Client: The target is a VOC family protein: MHAINWFEIPVLDLDRAIRFYETLFATPLQRTDCGGGMAIFPYQEGGVGGGLVQSDSISPAASGVLPYLNAKDGLDTLLGRLQTLGASITLPKTEISPEIGHIAIFIDSEGNRIGLHQEP

The starting nanobody is: ELQLVESGGGLVQAGGSLTVSCAASGFTFKKYVDGWSRQAPGKERELVAYIFFNGRTGYEDTVKGRFTISRDNAKNTLYLQMNSLKPEDTAMYYCARSDLGNGGKDYWGQGTQVTVSG

Modelled complex:
Amino acid sequence: MHAINWFEIPVLDLDRAIRFYETLFATPLQRTDCGGGMAIFPYQEGGVGGGLVQSDSISPAASGVLPYLNAKDGLDTLLGRLQTLGASITLPKTEISPEIGHIAIFIDSEGNRIGLHQEP
Amino acid sequence: ELQLVESGGGLVQAGGSLTVSCAASGFTFKKYVDGWSRQAPGKERELVAYIFFNGRTGYEDTVKGRFTISRDNAKNTLYLQMNSLKPEDTAMYYCARSDLGNGGKDYWGQGTQVTVSG
């Protein structure tokens, strides 16, 4: 049982945000015709999914809720891509413990504060 | 077989109200979004309203406050309540369901005509 069932990251410009996150994770996001301005992150069946949402009712913020996205495939690689994208890295690669792994925090193309977590 | 069947379209005077329905059958995926889209003659189809599997809704700006999307899960039926109808709301109204799983597909109904006169 997960503490979260679905997450949404607000965006001001869906196309810009898709380009940012597709570059960051080196993977396509799935647009949906029926969900308004939305693009879905790839996720495993039975796991937790979510997406980028362009909506008048939610706005990007550099404070508030801080989601940590999975950096399982390589935090160093993602941080390099963030630097190439010109993103602000507000917390550099930081080890929490050998058991927990590493984190980092950045500001995305929309102004959201987003964490990354790489498990050991 | 996977089916979406719209009903309830018709002719209504400007300022009037109408509810269109969409009966869904055969779907097994759990994470999805349902939507109503419309297409006027010579125009591109545009999304009007949507409702997610968790109940979150959204609306196109020109229908906000006038249209309400809802879903009855026990009946597997999607609704669009349209109030304060205007001639520019005249269109073929389609329901759709999008599978939000990886590699998911969109499913469309055949449409129901709504015509607003006056």

Consultant: All structures and binding effects here are computed predictions, untested by experiment.

Client: Numbering sequentially along each chain, is Asp34→Pro/Gly101→Ser in the binder a good idea or a bad idea for binding?

Consultant: A bad idea; predicted binding drops sharply. In the starting design, Asp34 in CDR1 grazes target Cys34, and Gly101 in CDR3 grazes target Gln30 and Tyr43. The variant has no reliable bound structure. Proline restricts the backbone and removes its amide hydrogen, which may distort CDR1, but the two changes cannot be judged separately.

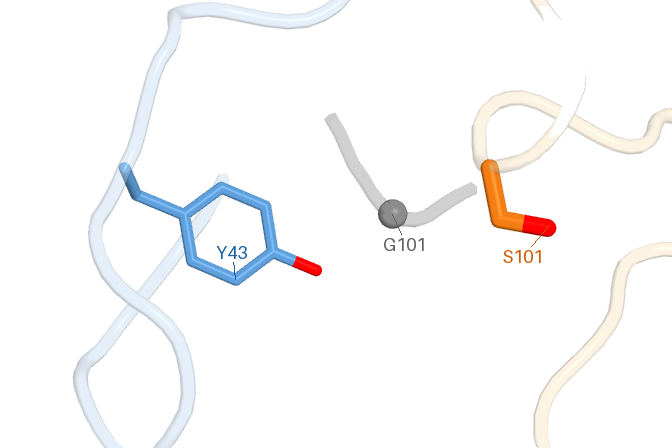
Gly101→Ser near target Tyr43, laid onto the earlier design's pose, with the old residue gray, the new one orange and the target's residues blue. Each close-up shows one of several predicted models, with close polar atoms joined by dashes; only those that persist from model to model count as bonds in the text.

Client: True or false: Asp34→Tyr would cost the binder some of its binding.

Consultant: True, binding is predicted to fall. Asp34 makes only glancing contact with target Cys34, and the tyrosine variant cannot be placed with confidence. So faint a contact explains little; perhaps the nanobody itself accommodates a large ring poorly here.

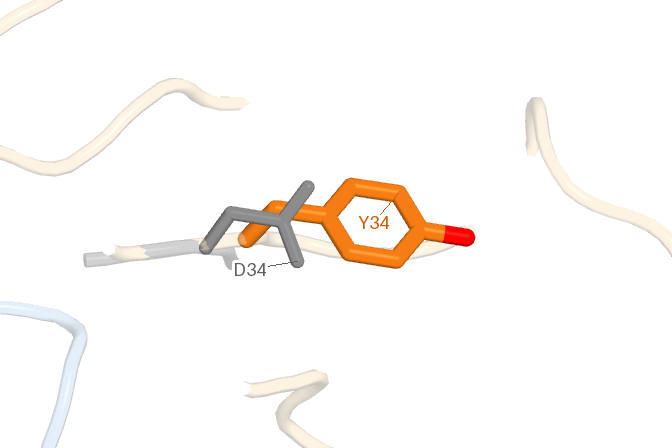
Asp34→Tyr, with no target residue close enough to be drawn.

Client: Would Tyr50→Ile hurt how this binder sticks to the target?

Consultant: Yes, it's predicted to hurt. Tyr50 in CDR2 lies against target Gly35 and Gly36, while isoleucine leaves the binding arrangement uncertain. Glycines expose their backbone, and a flat aromatic ring probably covers that surface better than a shorter, branched side chain.

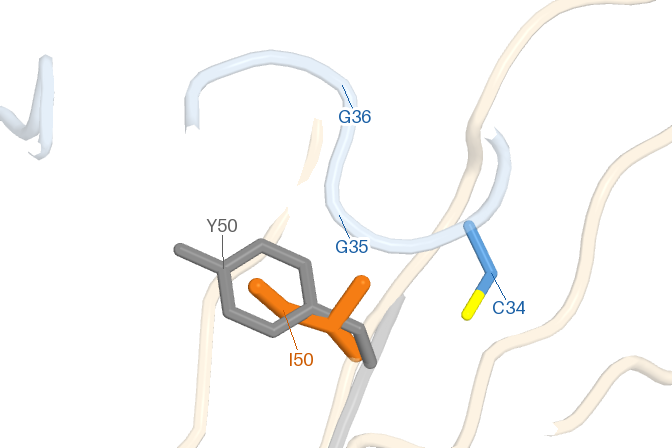
Tyr50→Ile beside target Cys34, Gly35 and Gly36.

Client: Does the Val33→Phe/Gly58→Lys variant enhance binding?

Consultant: No, it reduces predicted binding. Val33 in CDR1 rests on target Cys34 and Gly35, whereas Gly58 in CDR2 has no consistent target contact. No dependable complex emerges for the variant. Phenylalanine may crowd the target loop where valine fits, though the lysine could also contribute.

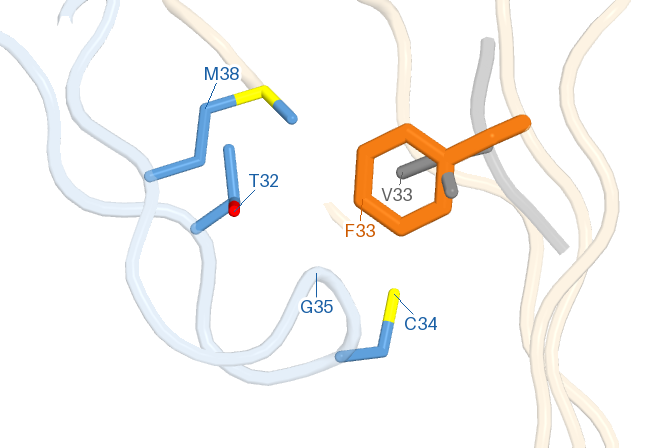
Val33→Phe with target Thr32, Cys34, Gly35 and Met38.

Client: Tighter or looser binding after Gly35→Ser/Arg97→Lys in the binder?

Consultant: Looser, by prediction. The binder's Gly35 in CDR1 and Arg97 in CDR3 both just brush target Cys34, and where their replacements sit is unclear. Those light contacts don't account for the loss, which might instead reflect how these residues support the binder's loops.

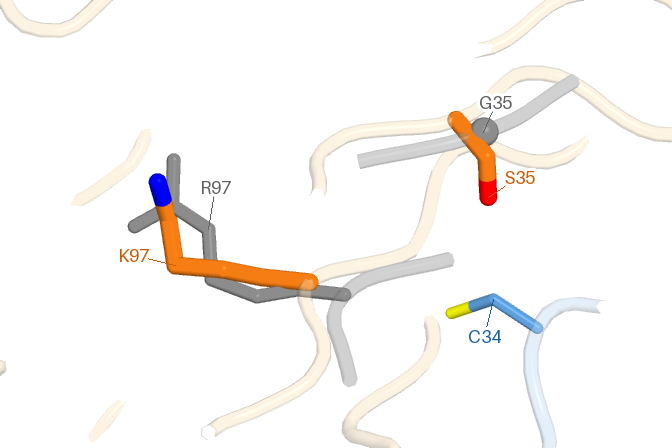
Gly35→Ser/Arg97→Lys near target Cys34.

Client: Assess whether Gly101→Ile is likely to gain or lose affinity for the target.

Consultant: Likely neither; predicted affinity holds. Where glycine only skims target Gln30 and Tyr43, isoleucine presses against target Tyr43 and Glu45. The added contact brings no clear benefit, possibly because fitting the side chain carries an offsetting cost. The starting nanobody remains the best design so far.

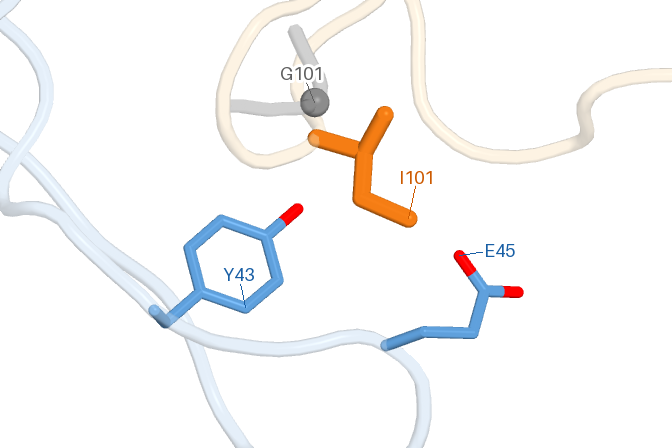
Gly101→Ile beside target Tyr43 and Glu45.

Client: Ser98→Gly/Asp106→Tyr: good idea or bad idea for binding?

Consultant: Bad idea; computed binding drops. In CDR3, Ser98 hydrogen-bonds to target Thr32 and touches target Cys34, while Asp106 sits against the similarly charged target Asp33. The variant's contacts cannot be trusted. Any relief of charge repulsion seems to be outweighed, perhaps by the missing serine hydroxyl, a floppier loop or the tyrosine's bulk.

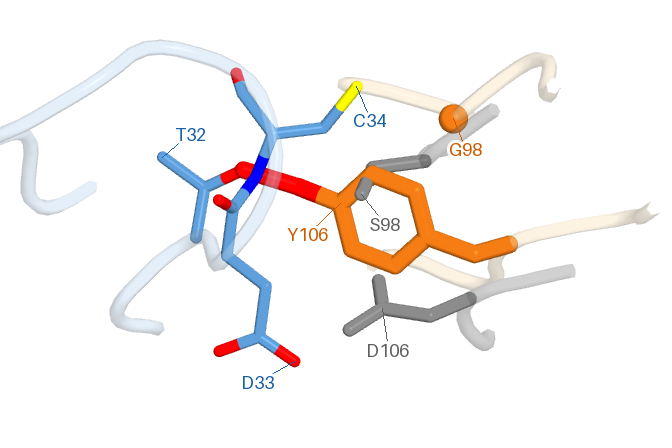
Ser98→Gly/Asp106→Tyr with target Thr32, Asp33 and Cys34.

Client: True or false: Gly58→Asn/Lys105→Pro would cost some binding.

Consultant: True, a loss is expected. Neither Gly58 in CDR2 nor Lys105 in CDR3 keeps steady contact with the target, yet the variant has no convincing bound position. Contacts offer no explanation. Replacing a glycine and introducing a proline both narrow the backbone's options, so loop shape may be responsible.

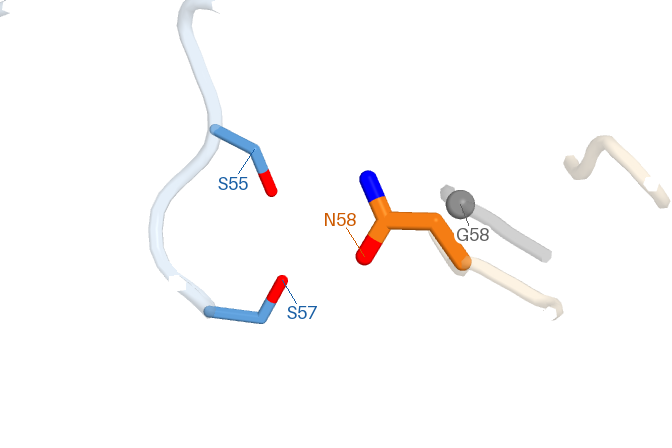
Gly58→Asn near target Ser55 and Ser57.

Client: Would Phe53→Ala/Gly104→Leu hurt the binder's hold on the target?

Consultant: Yes, the modelled hold weakens. Phe53 in CDR2 leans on target Trp6, and Gly104 in CDR3 lightly meets target Gln30. The new arrangement is unresolved. Alanine gives up the contact between two aromatic side chains, and leucine adds bulk close to the target; either could do the damage.

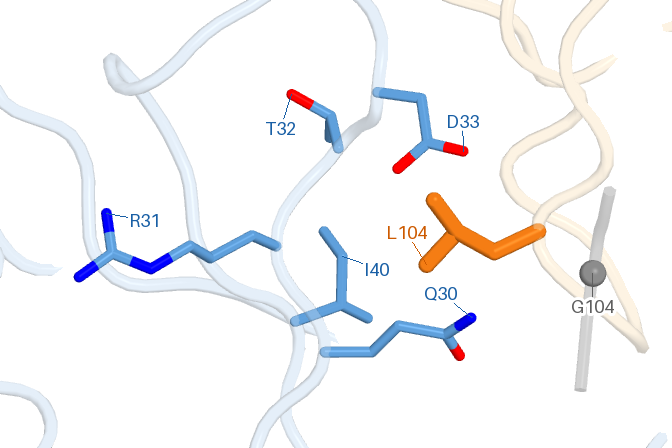
Gly104→Leu with target Gln30, Arg31, Thr32, Asp33 and Ile40.

Client: Does the Gly101→Ala variant enhance binding?

Consultant: Yes, it enhances predicted binding, and becomes the best design so far. Alanine settles against target Tyr43 and Glu45, where glycine offers little. Isoleucine reaches the same pair without benefit, so a methyl group may supply the contact at less cost.

The rest of the interface shifts too. Binder Tyr50 gains a hydrogen bond to the backbone of target Gly36, while binder Val33 and framework Leu47 pick up target Thr32 and Gly35, respectively. Binder Asp61 also escapes the like charge of target Asp56. In exchange, binder Phe52 leaves target Gly35, and binder Ser98 loses its bond to target Thr32.

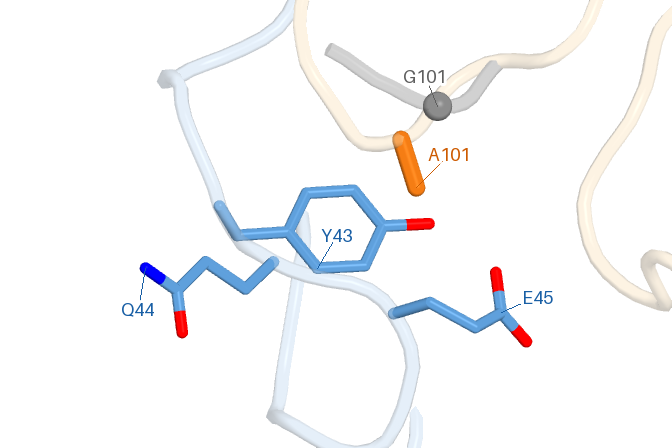
Gly101→Ala beside target Tyr43, Gln44 and Glu45.

Client: With Ala101 carried forward, tighter or looser after Asn102→Gly?

Consultant: Looser, as modelled. Asn102 in CDR3 forms a backbone-to-backbone hydrogen bond with target Tyr43, bonds to the backbone of target Glu45 and rests against that residue. Glycine keeps no lasting target contact, and binder Val33 loses target Thr32. Since even the backbone bond goes, asparagine probably helps hold this stretch in shape.

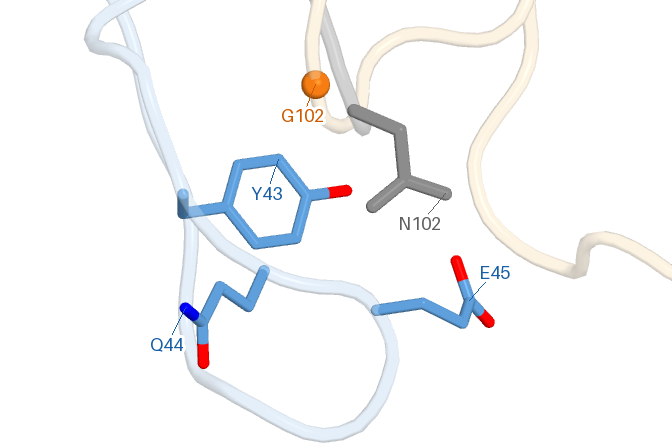
Asn102→Gly beside target Tyr43, Gln44 and Glu45.

Client: Assess whether Ala101→Val is likely to gain or lose affinity.

Consultant: Likely to lose it, and the predicted loss is large. Valine keeps alanine's contact with target Tyr43 but not with Glu45. Binder Lys31, Val33 and Leu47 lose target Trp6, Thr32 and Gly35, respectively. New contacts, including a salt bridge from binder Lys64 to target Asp56, don't compensate.

Valine may shift how the binder sits. Size or branching alone cannot be the reason, because the larger, similarly branched isoleucine does about as well as glycine. Alanine stays.

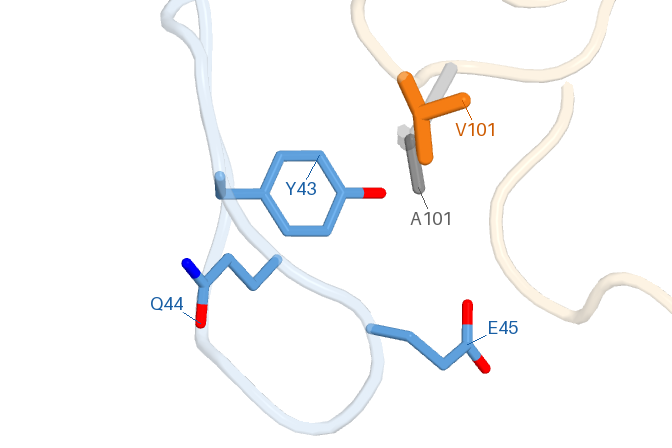
Ala101→Val beside target Tyr43, Gln44 and Glu45.

Client: Phe52→Ile/Phe53→Arg: good idea or bad idea?

Consultant: Bad idea; predicted binding falls steeply. These CDR2 rings cover target Met38 and Trp6, respectively, and without them no credible complex is found. Losing neighboring aromatics while putting a charge by a nonpolar patch is a plausible cause, though each change's share is unknown.

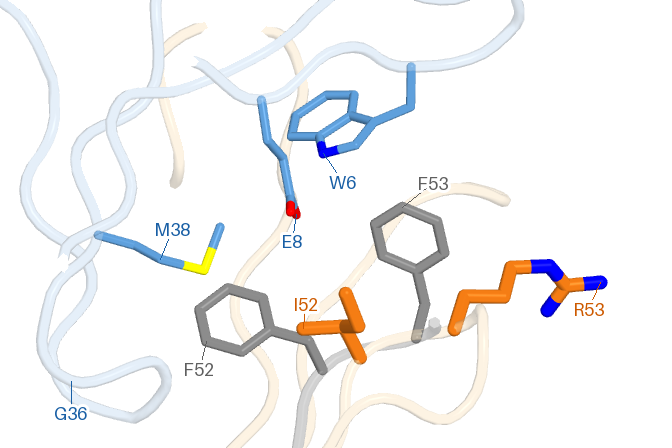
Phe52→Ile/Phe53→Arg with target Trp6, Glu8, Gly36 and Met38.

Client: True or false: Lys31→Trp/Ala96→Met would cost the binder some binding.

Consultant: True, and a great deal by prediction. Lys31 in CDR1 lies along target Trp6, and Ala96 at the base of CDR3 meets target Cys34. The variant's placement is too uncertain to give new contacts. Both replacements are bulkier, so either may overfill a spot where the surfaces already meet.

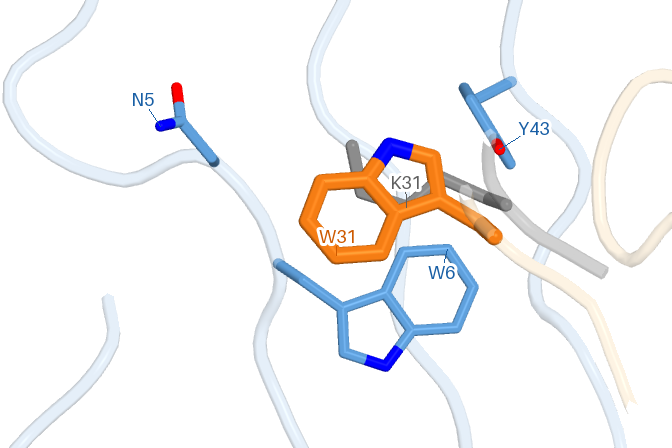
Lys31→Trp near target Asn5, Trp6 and Tyr43.

Client: Would Phe52→Tyr hurt how the binder sticks?

Consultant: No, it's predicted to help, actually. Tyrosine keeps the ring's contact with target Met38 and adds a hydrogen bond to the backbone of target Gly36. Binder Ser98 and Asp106 both gain hydrogen bonds to target Thr32, although binder Val33 loses touch with it. The hydroxyl presumably suits a site where exposed backbone borders a nonpolar side chain. Tyr52 joins Ala101 in the best design so far.

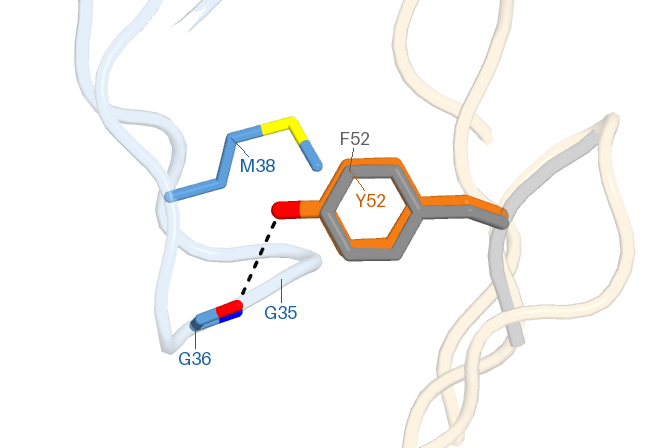
Phe52→Tyr with target Gly35, Gly36 and Met38.

Client: Does the Gly104→Ser variant enhance binding?

Consultant: No, computed binding is essentially unaltered. Gly104 now has a backbone hydrogen bond to target Gln30. Serine makes no stable target contact, but binder Gly103 takes over that bond, which may cushion the change. Binder Asn102 also loses its contacts with target Glu45, without evident penalty. The serine is not carried forward.

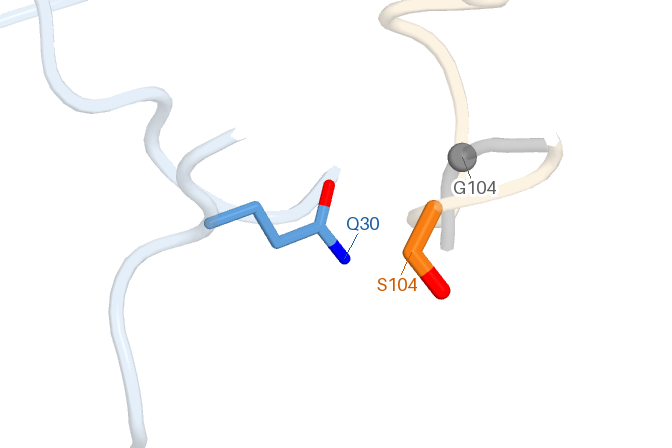
Gly104→Ser near target Gln30.

Client: Tighter or looser binding after Arg56→His/Ser98→Glu?

Consultant: Tighter, the predictions say, and both changes are kept. In CDR2, Arg56 forms a salt bridge with target Glu8, touches target Val53 and hydrogen-bonds to target Ser55 and Ser57. Histidine instead hydrogen-bonds to Glu8 and nestles against it and target Met38.

In CDR3, Ser98 bonds to target Thr32 and touches target Cys34. Glutamate stretches along the target's Thr32, Asp33 and Cys34, hydrogen-bonding to the backbone of the latter two and to target Gln30. Binder Val33 and Tyr52 gain contact with target Thr32, while binder Asp106 loses its bond there and binder Asn102 leaves target Gln44.

A carboxylate is a good partner for backbone amides, which may outweigh the repulsion between Glu98 and target Asp33. Neither change appears alone, however, so the credit belongs to the pair.

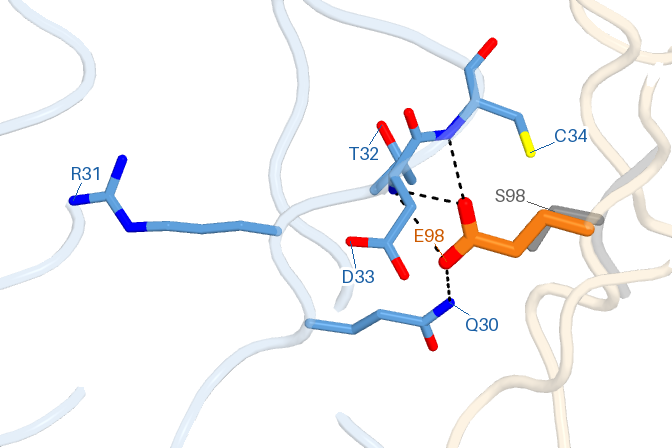
Ser98→Glu with target Gln30, Arg31, Thr32, Asp33 and Cys34.

Client: Which design ranks best overall?

Consultant: The one carrying Phe52→Tyr/Arg56→His/Ser98→Glu/Gly101→Ala. Its interface is confidently modelled, and it is predicted to bind far better than the starting nanobody. Its sequence is: ELQLVESGGGLVQAGGSLTVSCAASGFTFKKYVDGWSRQAPGKERELVAYIYFNGHTGYEDTVKGRFTISRDNAKNTLYLQMNSLKPEDTAMYYCAREDLANGGKDYWGQGTQVTVSG

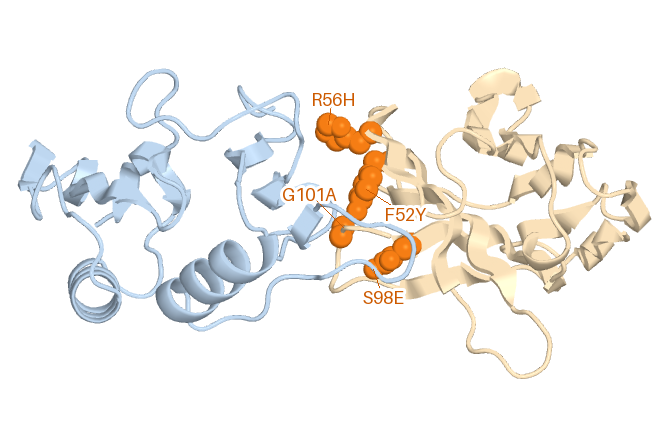
The whole final complex, with the target pale blue, the binder pale orange and the side chains that differ from the start as orange spheres.

Client: What does this target want from a binder?

Consultant: The predictions favor close coverage of the target loop from Gln30 to Gly36, with hydrogen bonds to its backbone. Tyrosines at binder positions 50 and 52 supply both rings and hydrogen bonds, while binder Val33, Leu47 and Ala96 give nonpolar contact around target Cys34. Binder Glu98 along that loop and His56 at target Glu8 are favored together.

Target Trp6 is met by binder Lys31, Phe53 and Leu100, suggesting a need for aromatic or long aliphatic surfaces. Beside target Tyr43 and Glu45, the predictions prefer a small alanine at binder position 101 and a hydrogen-bonding asparagine at 102.

They disfavor tyrosine at binder position 34, isoleucine at 50, valine at 101 and glycine at 102. Less certainly, because the evidence comes from paired changes, they argue against removing the rings at 52 and 53, adding bulk at 31, 33 or 96, and placing leucine at 104 or proline at 34 or 105.